The target is MliC from Mesorhizobium sp. J18, a membrane-bound inhibitor of c-type lysozyme. The site of interest is a patch of strands and adjoining loops toward its C-terminal end.

Target sequence: MAVILLSACVASTETAQDGAQPRFATYSCDDGTEMTVEAVQDKVHVVGPHGTEVELPASPPTQRSRYGTPPYALVIEGTEALWMVSGEVPVTCNR

The binder is a 112-residue nanobody, numbered sequentially along its chain rather than by an antibody scheme.

Starting sequence: EVQLVESGGGLVQAGGSLRLSCVASGITLGDNFLAWYRQPPGNERDWVATIVEDLEFYADSVKGRFTVSRDNAKNTLYLQMNSLEPEDTATYYCWDKLHKIWGQGTLVTVSS

Here is the predicted structure of the unmutated complex.
């Protein structure tokens, strides 16, 4: 009984951690800040490392790794994300 | 094997220009995210410029003087550096986010 239920919880965690981008993710950033990314239809809603809140469309719209509207861009690769603002140092974040 | 090789560095007087090249092998530029970084002597590596699709991003210290571009036929990323200042003296590196690979760097020295 308990063993089976624990295995189901672990399997759910494994799926979310290794390859799939969760619908809502919280990242820890190399500058000591946090970033949240939420998939909303064909965009992402980002609360950036310094409190910037923005929705970014996929760019190009045919993929789900790169999102951007000047002056912002977000590039997602696995559990890592790169947050970019024109004129500012890019911030690497991990989940 | 993925490899990035920078070239075009050298000694130049303040106010001068250089164009750096980063030739990628083992990858196709159109499928990747590449950036320029620089490391001044005795300091940490600083971001300089990135191109993502049709979006160009620059550090404030180089905006208006440097231009990032790419030539997909040559699988090459460029950094055109104009109005160089002694503070631009650094080893310049190309970086591939996807493969987490740096080139070996090309030294730029700007003399007054």
């Amino acid at each position: 009984m308990a063993v089976i239920l624990l295995s189901a919880c672990v399997a759910s965690t494994e799926t979310a951690q290794d390859g799939a981008q969760p619908r809502f993710a919280t990242y820890s950033c190399d500058d000591g800040t946090e970033m949240t990314v939420e998939a909303v239809q064909d965009k992402v809603h980002v609360v950036g490392p310094h409190g910037t809140e923005v929705e970014l469309p996929a760019s190009p719209p045919t993929q789900r790794s790169r999102y951007g509207t000047p002056p912002y861009a977000l590039v997602i690769e696995g559990t890592e994300a790169l947050w970019m603002v024109s004129g500012e140092v890019p911030v690497t974040c991990n989940r | 094997e993925v490899q990035l090789v920078e070239s075009g560095g050298g000694l130049v007087q303040a106010g001068g220009s250089l164009r750096l090249s980063c030739v990628a092998s083992g990858i196709t530029l159109g499928d990747n995210f590449l950036a320029w970084y620089r490391q001044p002597p005795g300091n940490e590596r600083d971001w300089v410029a990135t191109i993502v699709e049709d979006l160009e991003f620059y550090a404030d210290s180089v905006k208006g003087r440097f231009t990032v571009s790419r030539d997909n036929a040559k699988n090459t990323l460029y950094l055109q550096m104009n109005s160089l200042e002694p503070e631009d003296t650094a080893t310049y590196y190309c970086w591939d986010k996807l493969h987490k690979i740096w080139g070996q760097g090309t030294l730029v020295t700007v003399s007054s």

All structures and binding effects here are computed predictions, not measurements. Each step changes the binder and compares the result with the baseline, the best design so far. The first baseline is the starting nanobody, which has no reliable modelled position on the target.

## Positions 55, 57 and 97

Is the nanobody a worse binder after L to D at position 55, F to G at 57 and K to Y at 97? Yes, it is predicted to bind worse. CDR2 gives up hydrophobic side chains and CDR3 a positive charge. Neither design docks reliably, so contacts cannot explain the drop, and the baseline stays.

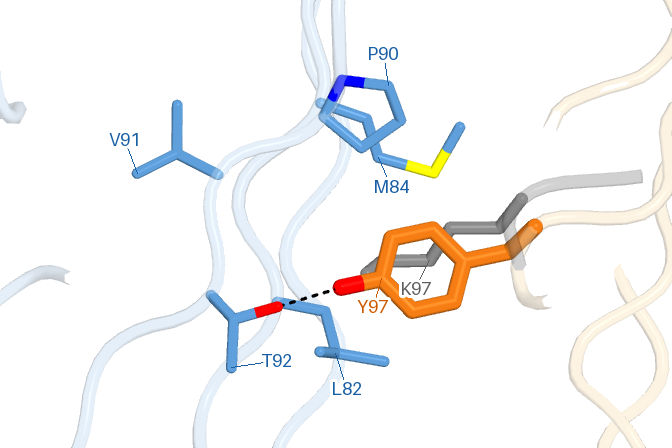
K to Y at 97 near target L82, M84 and T92, with the old binder overlaid on the new pose (old side chain gray, new orange, target residues blue). The close-ups each come from a single predicted structure, whose polar contacts are dashed; some don't hold up in repeat predictions, and the text doesn't count them.

## Positions 57, 58 and 95

Does the target get a stronger partner from F to R at position 57, Y to T at 58 and W to I at 95? No, a weaker one is predicted. Aromatic rings disappear from CDR2 and CDR3 together, and the pose stays uncertain.

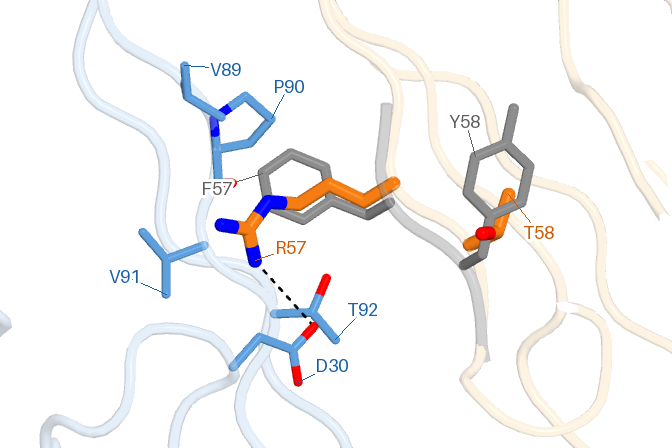
F to R at 57 and Y to T at 58 near target V89, P90 and V91, with the old binder overlaid on the new pose.

## Position 53

What does E to R at position 53 do to the interaction? It loosens it in the model. Reversing this CDR2 charge could remove an attraction or create a repulsion, but there is no dependable pose to tell us which.

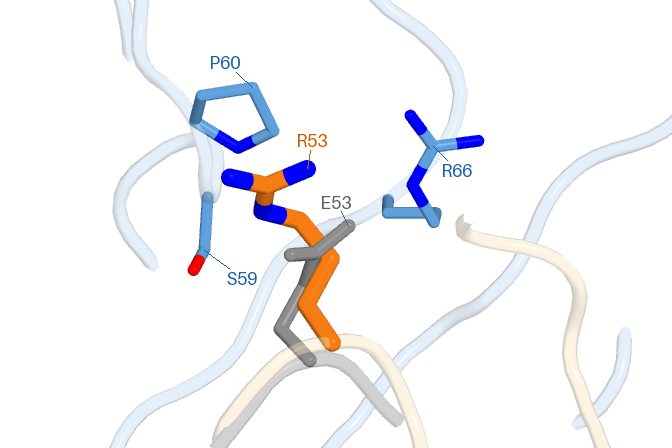
E to R at 53, with target S59, P60 and R66.

## Positions 55, 57 and 58

Could L to E at position 55, F to L at 57 and Y to S at 58 cost the binder some grip? Yes, the predicted grip loosens. CDR2 gains a negative charge and loses its aromatic rings, with no clear contacts to pin the loss on.

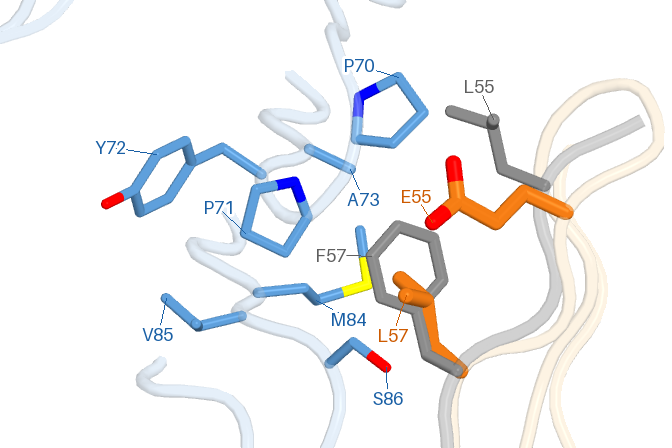
F to L at 57 and L to E at 55, with target A73, M84 and V85.

## Position 29

Does the nanobody bind worse after L to F at position 29? Yes, according to the prediction. This CDR1 residue stays hydrophobic but grows bulkier. The docking remains unsettled and offers no explanation.

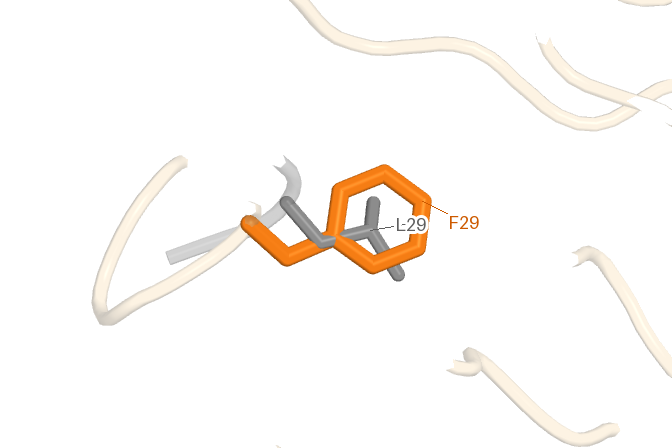
L to F at 29, with no target residue close enough to draw.

## Positions 50, 53 and 57

Do T to F at position 50, E to D at 53 and F to M at 57 make a stronger partner? No, a weaker one is expected. CDR2 gains a ring at one position, loses one at another and shortens an acidic side chain, still without finding a reliable pose.

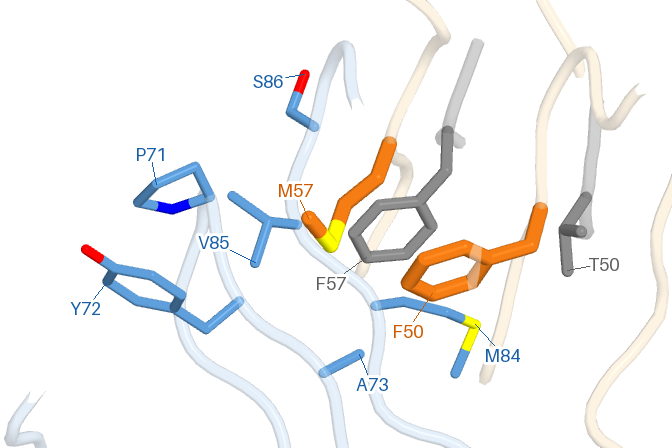
F to M at 57 and T to F at 50, with target A73, M84 and V85.

## Position 55

How does L to K at position 55 affect the interaction? The modelled interaction loosens. Like the earlier D and E, lysine puts a charge in place of this CDR2 leucine, though only here is the swap tested alone. Hydrophobic character may matter, but no trustworthy contacts confirm it.

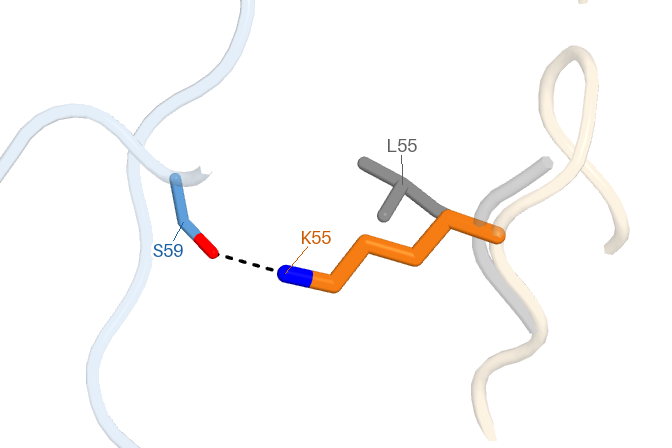
L to K at 55 near target S59, with the old binder overlaid on the new pose.

## Positions 33, 52 and 58

Might F to T at position 33, V to Y at 52 and Y to R at 58 weaken the binder's hold? Yes, the computed hold is weaker. Aromatic bulk is rearranged across CDR1 and CDR2, and the uncertain pose singles out none of the changes.

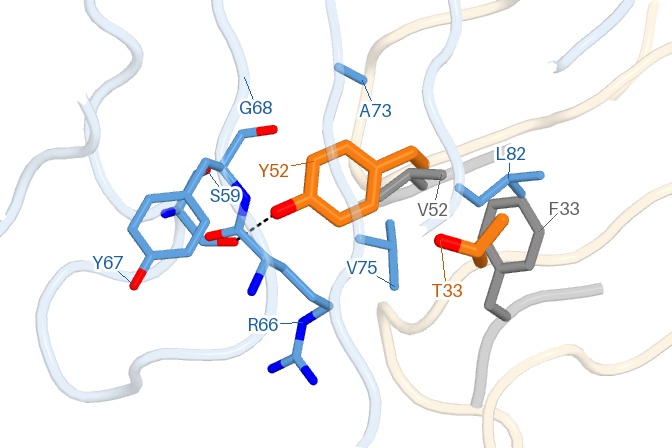
V to Y at 52 and F to T at 33, with target R66, V75 and L82.

## Positions 33, 55 and 98

Is binding worse after F to L at position 33, L to S at 55 and L to M at 98? Yes, worse binding is predicted. CDR1 loses a ring, CDR2 turns more polar and CDR3 gets a more flexible side chain. Again, no dependable contacts emerge, and the starting design remains the baseline.

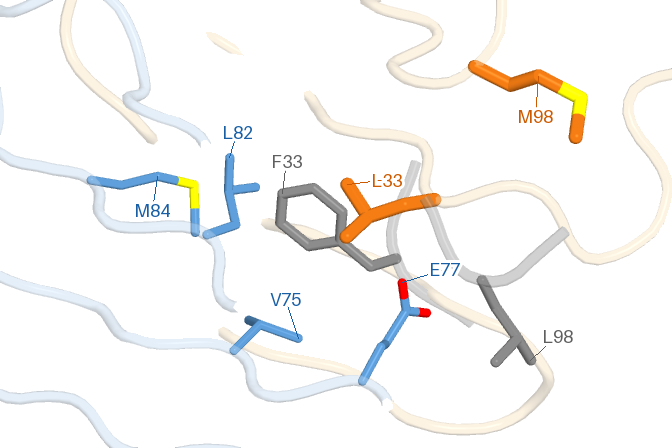
F to L at 33 and L to M at 98, with target V75, E77, L82 and M84.

## Position 98

Does L to A at position 98 give the target a stronger partner? Yes, a stronger one is predicted, and it becomes the baseline. The binder now settles into a defined pose, with A98 in CDR3 just grazing target E77. So faint a contact hardly explains the gain. Leucine may have hindered this particular pose, but that is only an inference.

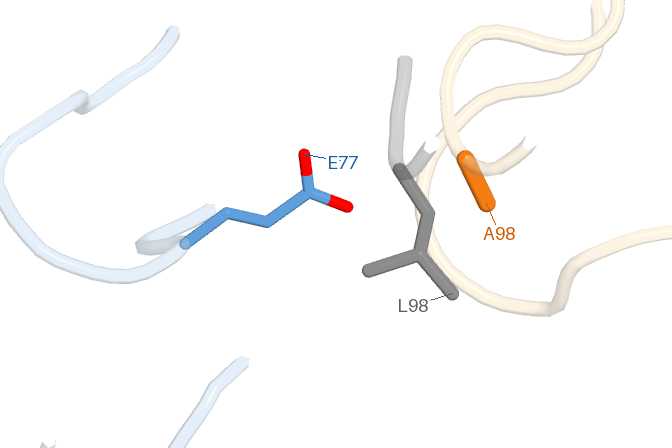
L to A at 98, with target E77.

## Position 52

What does V to Y at position 52 do to the interaction? It loosens it greatly in the prediction, so the change is dropped. In the baseline, V52 in CDR2 nestles against target R66, V75 and M84. With tyrosine there, the reliable pose disappears. The larger ring probably does not fit with the surrounding residues as they stand.

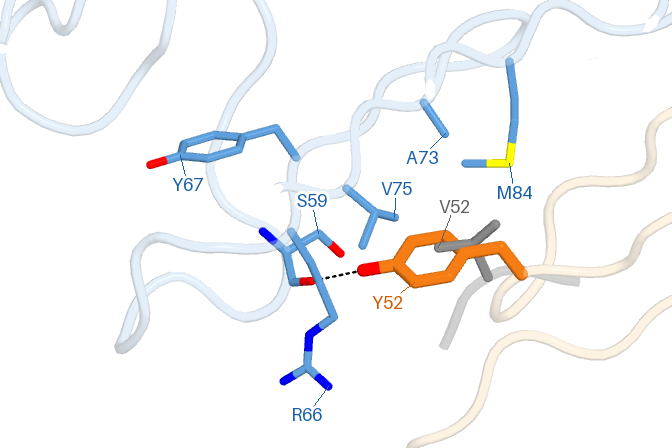
V to Y at 52, with target R66, V75 and M84.

## Position 32

Could N to G at position 32 cost the binder some grip? Yes, the predicted grip loosens sharply. N32 in CDR1 hydrogen-bonds to target R66 and E77, and lies against both of them and V75. An amide can donate and accept hydrogen bonds, which suits these oppositely charged neighbors. Glycine has no side chain to offer, likely explaining why the pose is lost.

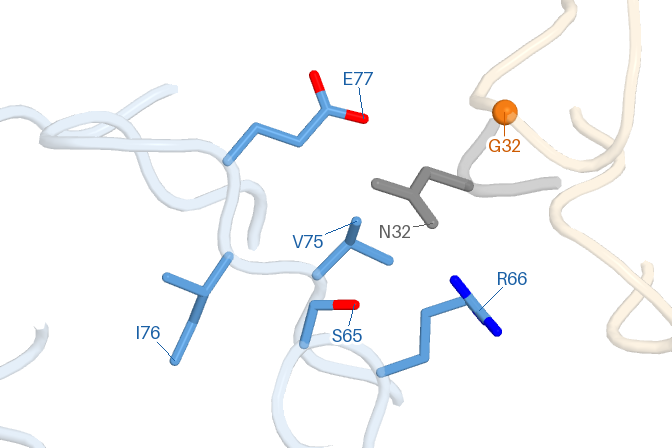
N to G at 32, with target R66, V75 and E77.

## Positions 50, 55 and 58

Is the nanobody a worse binder after T to R at position 50, L to H at 55 and Y to R at 58? Yes, it is predicted to bind far worse. In the baseline's CDR2, T50 brushes target M84 and P90, L55 rests on target G68, and Y58 makes a backbone-to-backbone hydrogen bond with target G87.

The variant no longer docks reliably. A long, charged arginine seems ill-suited to the nonpolar spot by position 50, though any of the changes could be responsible.

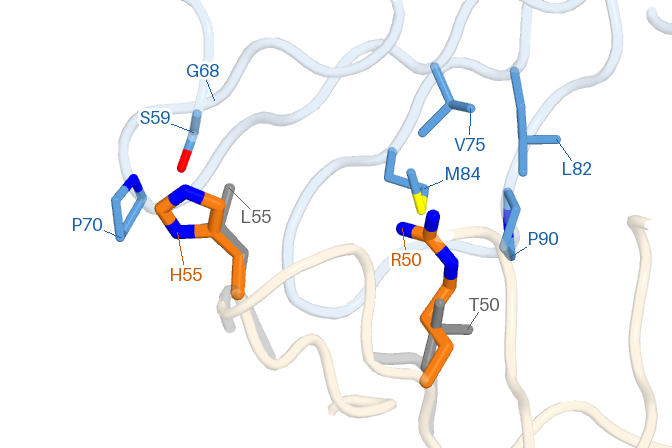
T to R at 50 and L to H at 55, overlaid on the earlier pose beside target G68, M84 and P90.

## Positions 33, 52 and 99

Do F to Y at position 33, V to Y at 52 and H to Y at 99 make a stronger partner? Yes, a far stronger one in the model, and all three enter the baseline.

The binder's Y33 keeps phenylalanine's packing against target L82, M84 and P90. Y52 trades valine's contacts with target R66 and M84 for a hydrogen bond to E77, while still resting on V75. Tyrosine suits this border, offering a ring to the nonpolar side and a hydroxyl to the acid. Position 99 in CDR3 makes no lasting contact before or after.

The wider interface shifts too. Binder N32 lets go of target R66 and V75, while binder D54 forms a salt bridge with R66 and L55 leans against it. Binder F57 picks up target V85.

Y52 alone was strongly unfavorable, so its effect evidently depends on one or both companion changes. We cannot tell which.

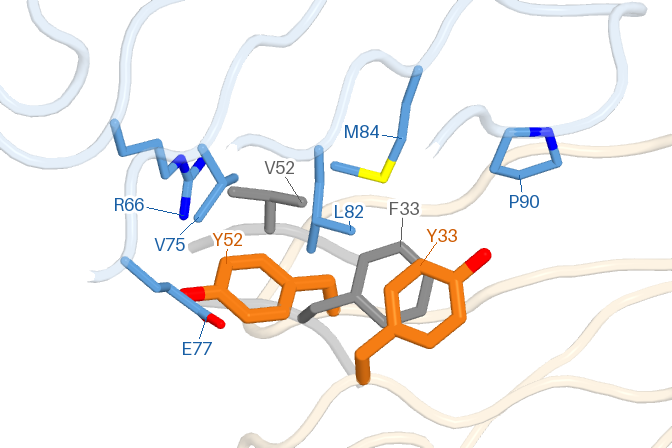
F to Y at 33 and V to Y at 52, with target V75, E77, L82, M84 and P90.

## Positions 29, 32 and 56

What do L to F at position 29, N to K at 32 and E to I at 56 do to the interaction? They tighten it in the prediction, and all are carried forward.

N32 has no stable contact in the current pose, whereas K32 reaches target E77 to form a salt bridge. Positions 29 and 56 make no steady contact in either design. Elsewhere, binder T50 settles on target P90 and Y52 adds packing with target E77 and L82, while Y33 slips off target M84.

The new charge pair is a plausible source of the gain, but it is not tested alone. F29, unfavorable by itself in the starting design, may simply be tolerated here.

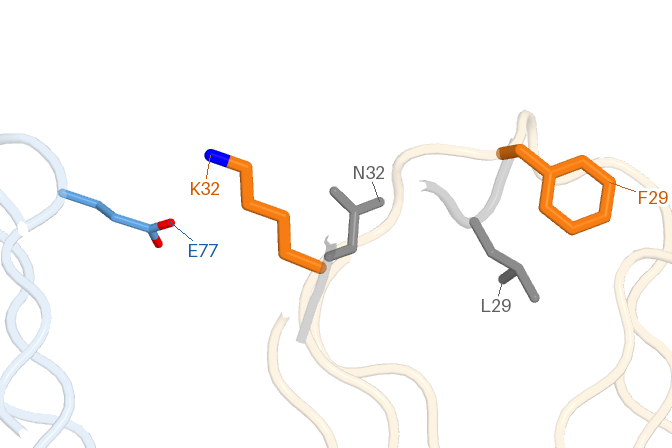
N to K at 32 and L to F at 29, with target E77.

## Position 98 again

Could A to R at position 98 cost the binder some grip? No, the predicted grip stays about the same, and the baseline keeps alanine. Neither residue holds a steady contact with the target, which probably explains the tolerance. In this pose, position 98 does not need to be small.

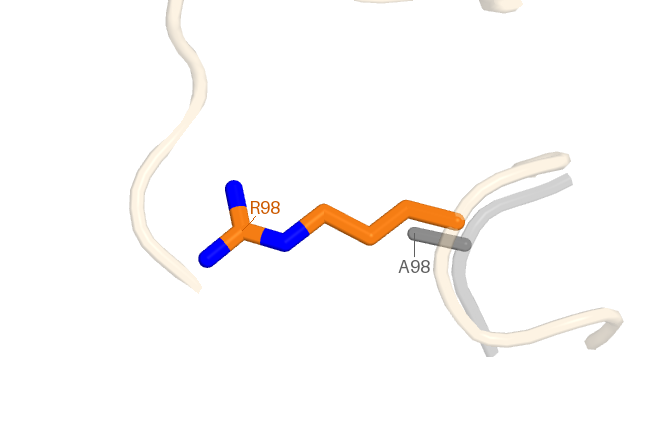
A to R at 98, with no target residue close enough to draw.

## Positions 52, 54 and 55

Is binding worse after Y to R at position 52, D to F at 54 and L to I at 55? Yes, far worse in the model, and the pose becomes unreliable. The baseline's Y52 covers target V75, E77, L82 and M84 and hydrogen-bonds to E77, while binder D54 and L55 hold target R66.

Arginine brings a charge to a largely hydrophobic patch, phenylalanine cannot form a salt bridge, and isoleucine alters the packing shape. Each could contribute.

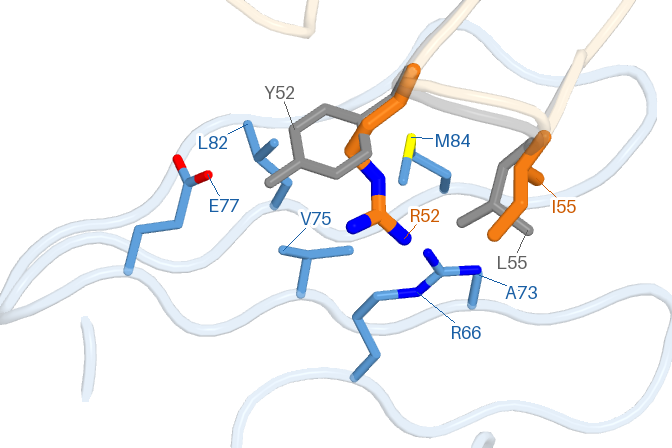
Y to R at 52 and L to I at 55, overlaid on the earlier pose beside target R66, V75, E77 and M84.

## Position 54

Does D to N at position 54 give the target a stronger partner? No, a weaker one is predicted. Asparagine is about the size of aspartate but neutral, and the salt bridge to target R66 fades to a glancing contact. Binder W47 gains contact with target G87, but Y52 loses its packing on target E77, and K97 its packing on target L82. This lone change suggests that the negative charge matters, so D54 stays.

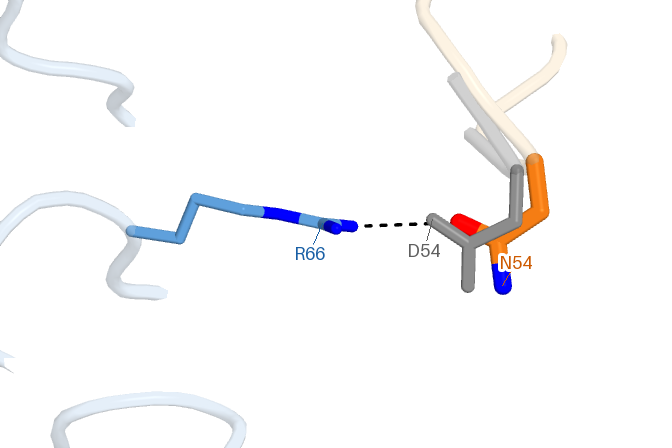
D to N at 54, with target R66.

## What this target wants

The best design is the baseline reached with the changes at 29, 32 and 56. It carries F29, K32, Y33, Y52, I56, A98 and Y99, has a confidently modelled interface, and is predicted to bind far better than the start.

Final sequence: EVQLVESGGGLVQAGGSLRLSCVASGITFGDKYLAWYRQPPGNERDWVATIYEDLIFYADSVKGRFTVSRDNAKNTLYLQMNSLEPEDTATYYCWDKAYKIWGQGTLVTVSS

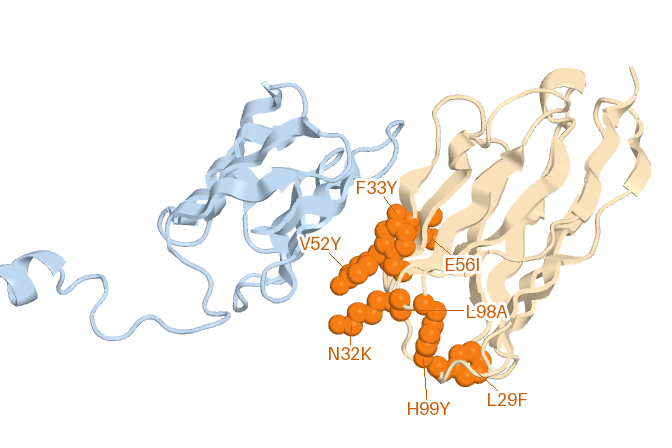
The final complex, with the target pale blue, the binder pale orange and side chains that differ from the start as orange spheres.

The predictions favor aromatic side chains over the target's nonpolar center. Binder Y33 covers target L82 and P90, Y52 covers V75, L82 and M84, and F57 covers A73, M84, V85 and S86. Binder W47, in the framework, lies along the target loop from E88 to P90, with the compact T50 also on P90.

Around that center, they favor complementary charges. Target R66 takes the binder's acidic E53 and D54, with L55 alongside. Target E77 pairs with binder K32 and hydrogen-bonds to Y52. Binder K97 bridges to target E80 while resting on L82 and T92. At the loop, binder Y58 bonds to target G87 through the backbone, and framework K63 hydrogen-bonds to target S86.

The models argue against neutralizing D54, reversing the charge at 53 or removing the side chain at 32. Less directly, they discourage charges at 50, 52 and 55 and the loss of rings at 33, 57 and 58. They favor tyrosine at 52 only in the company of Y33 and Y99, so judge a bulky change there together with the rest of the binder.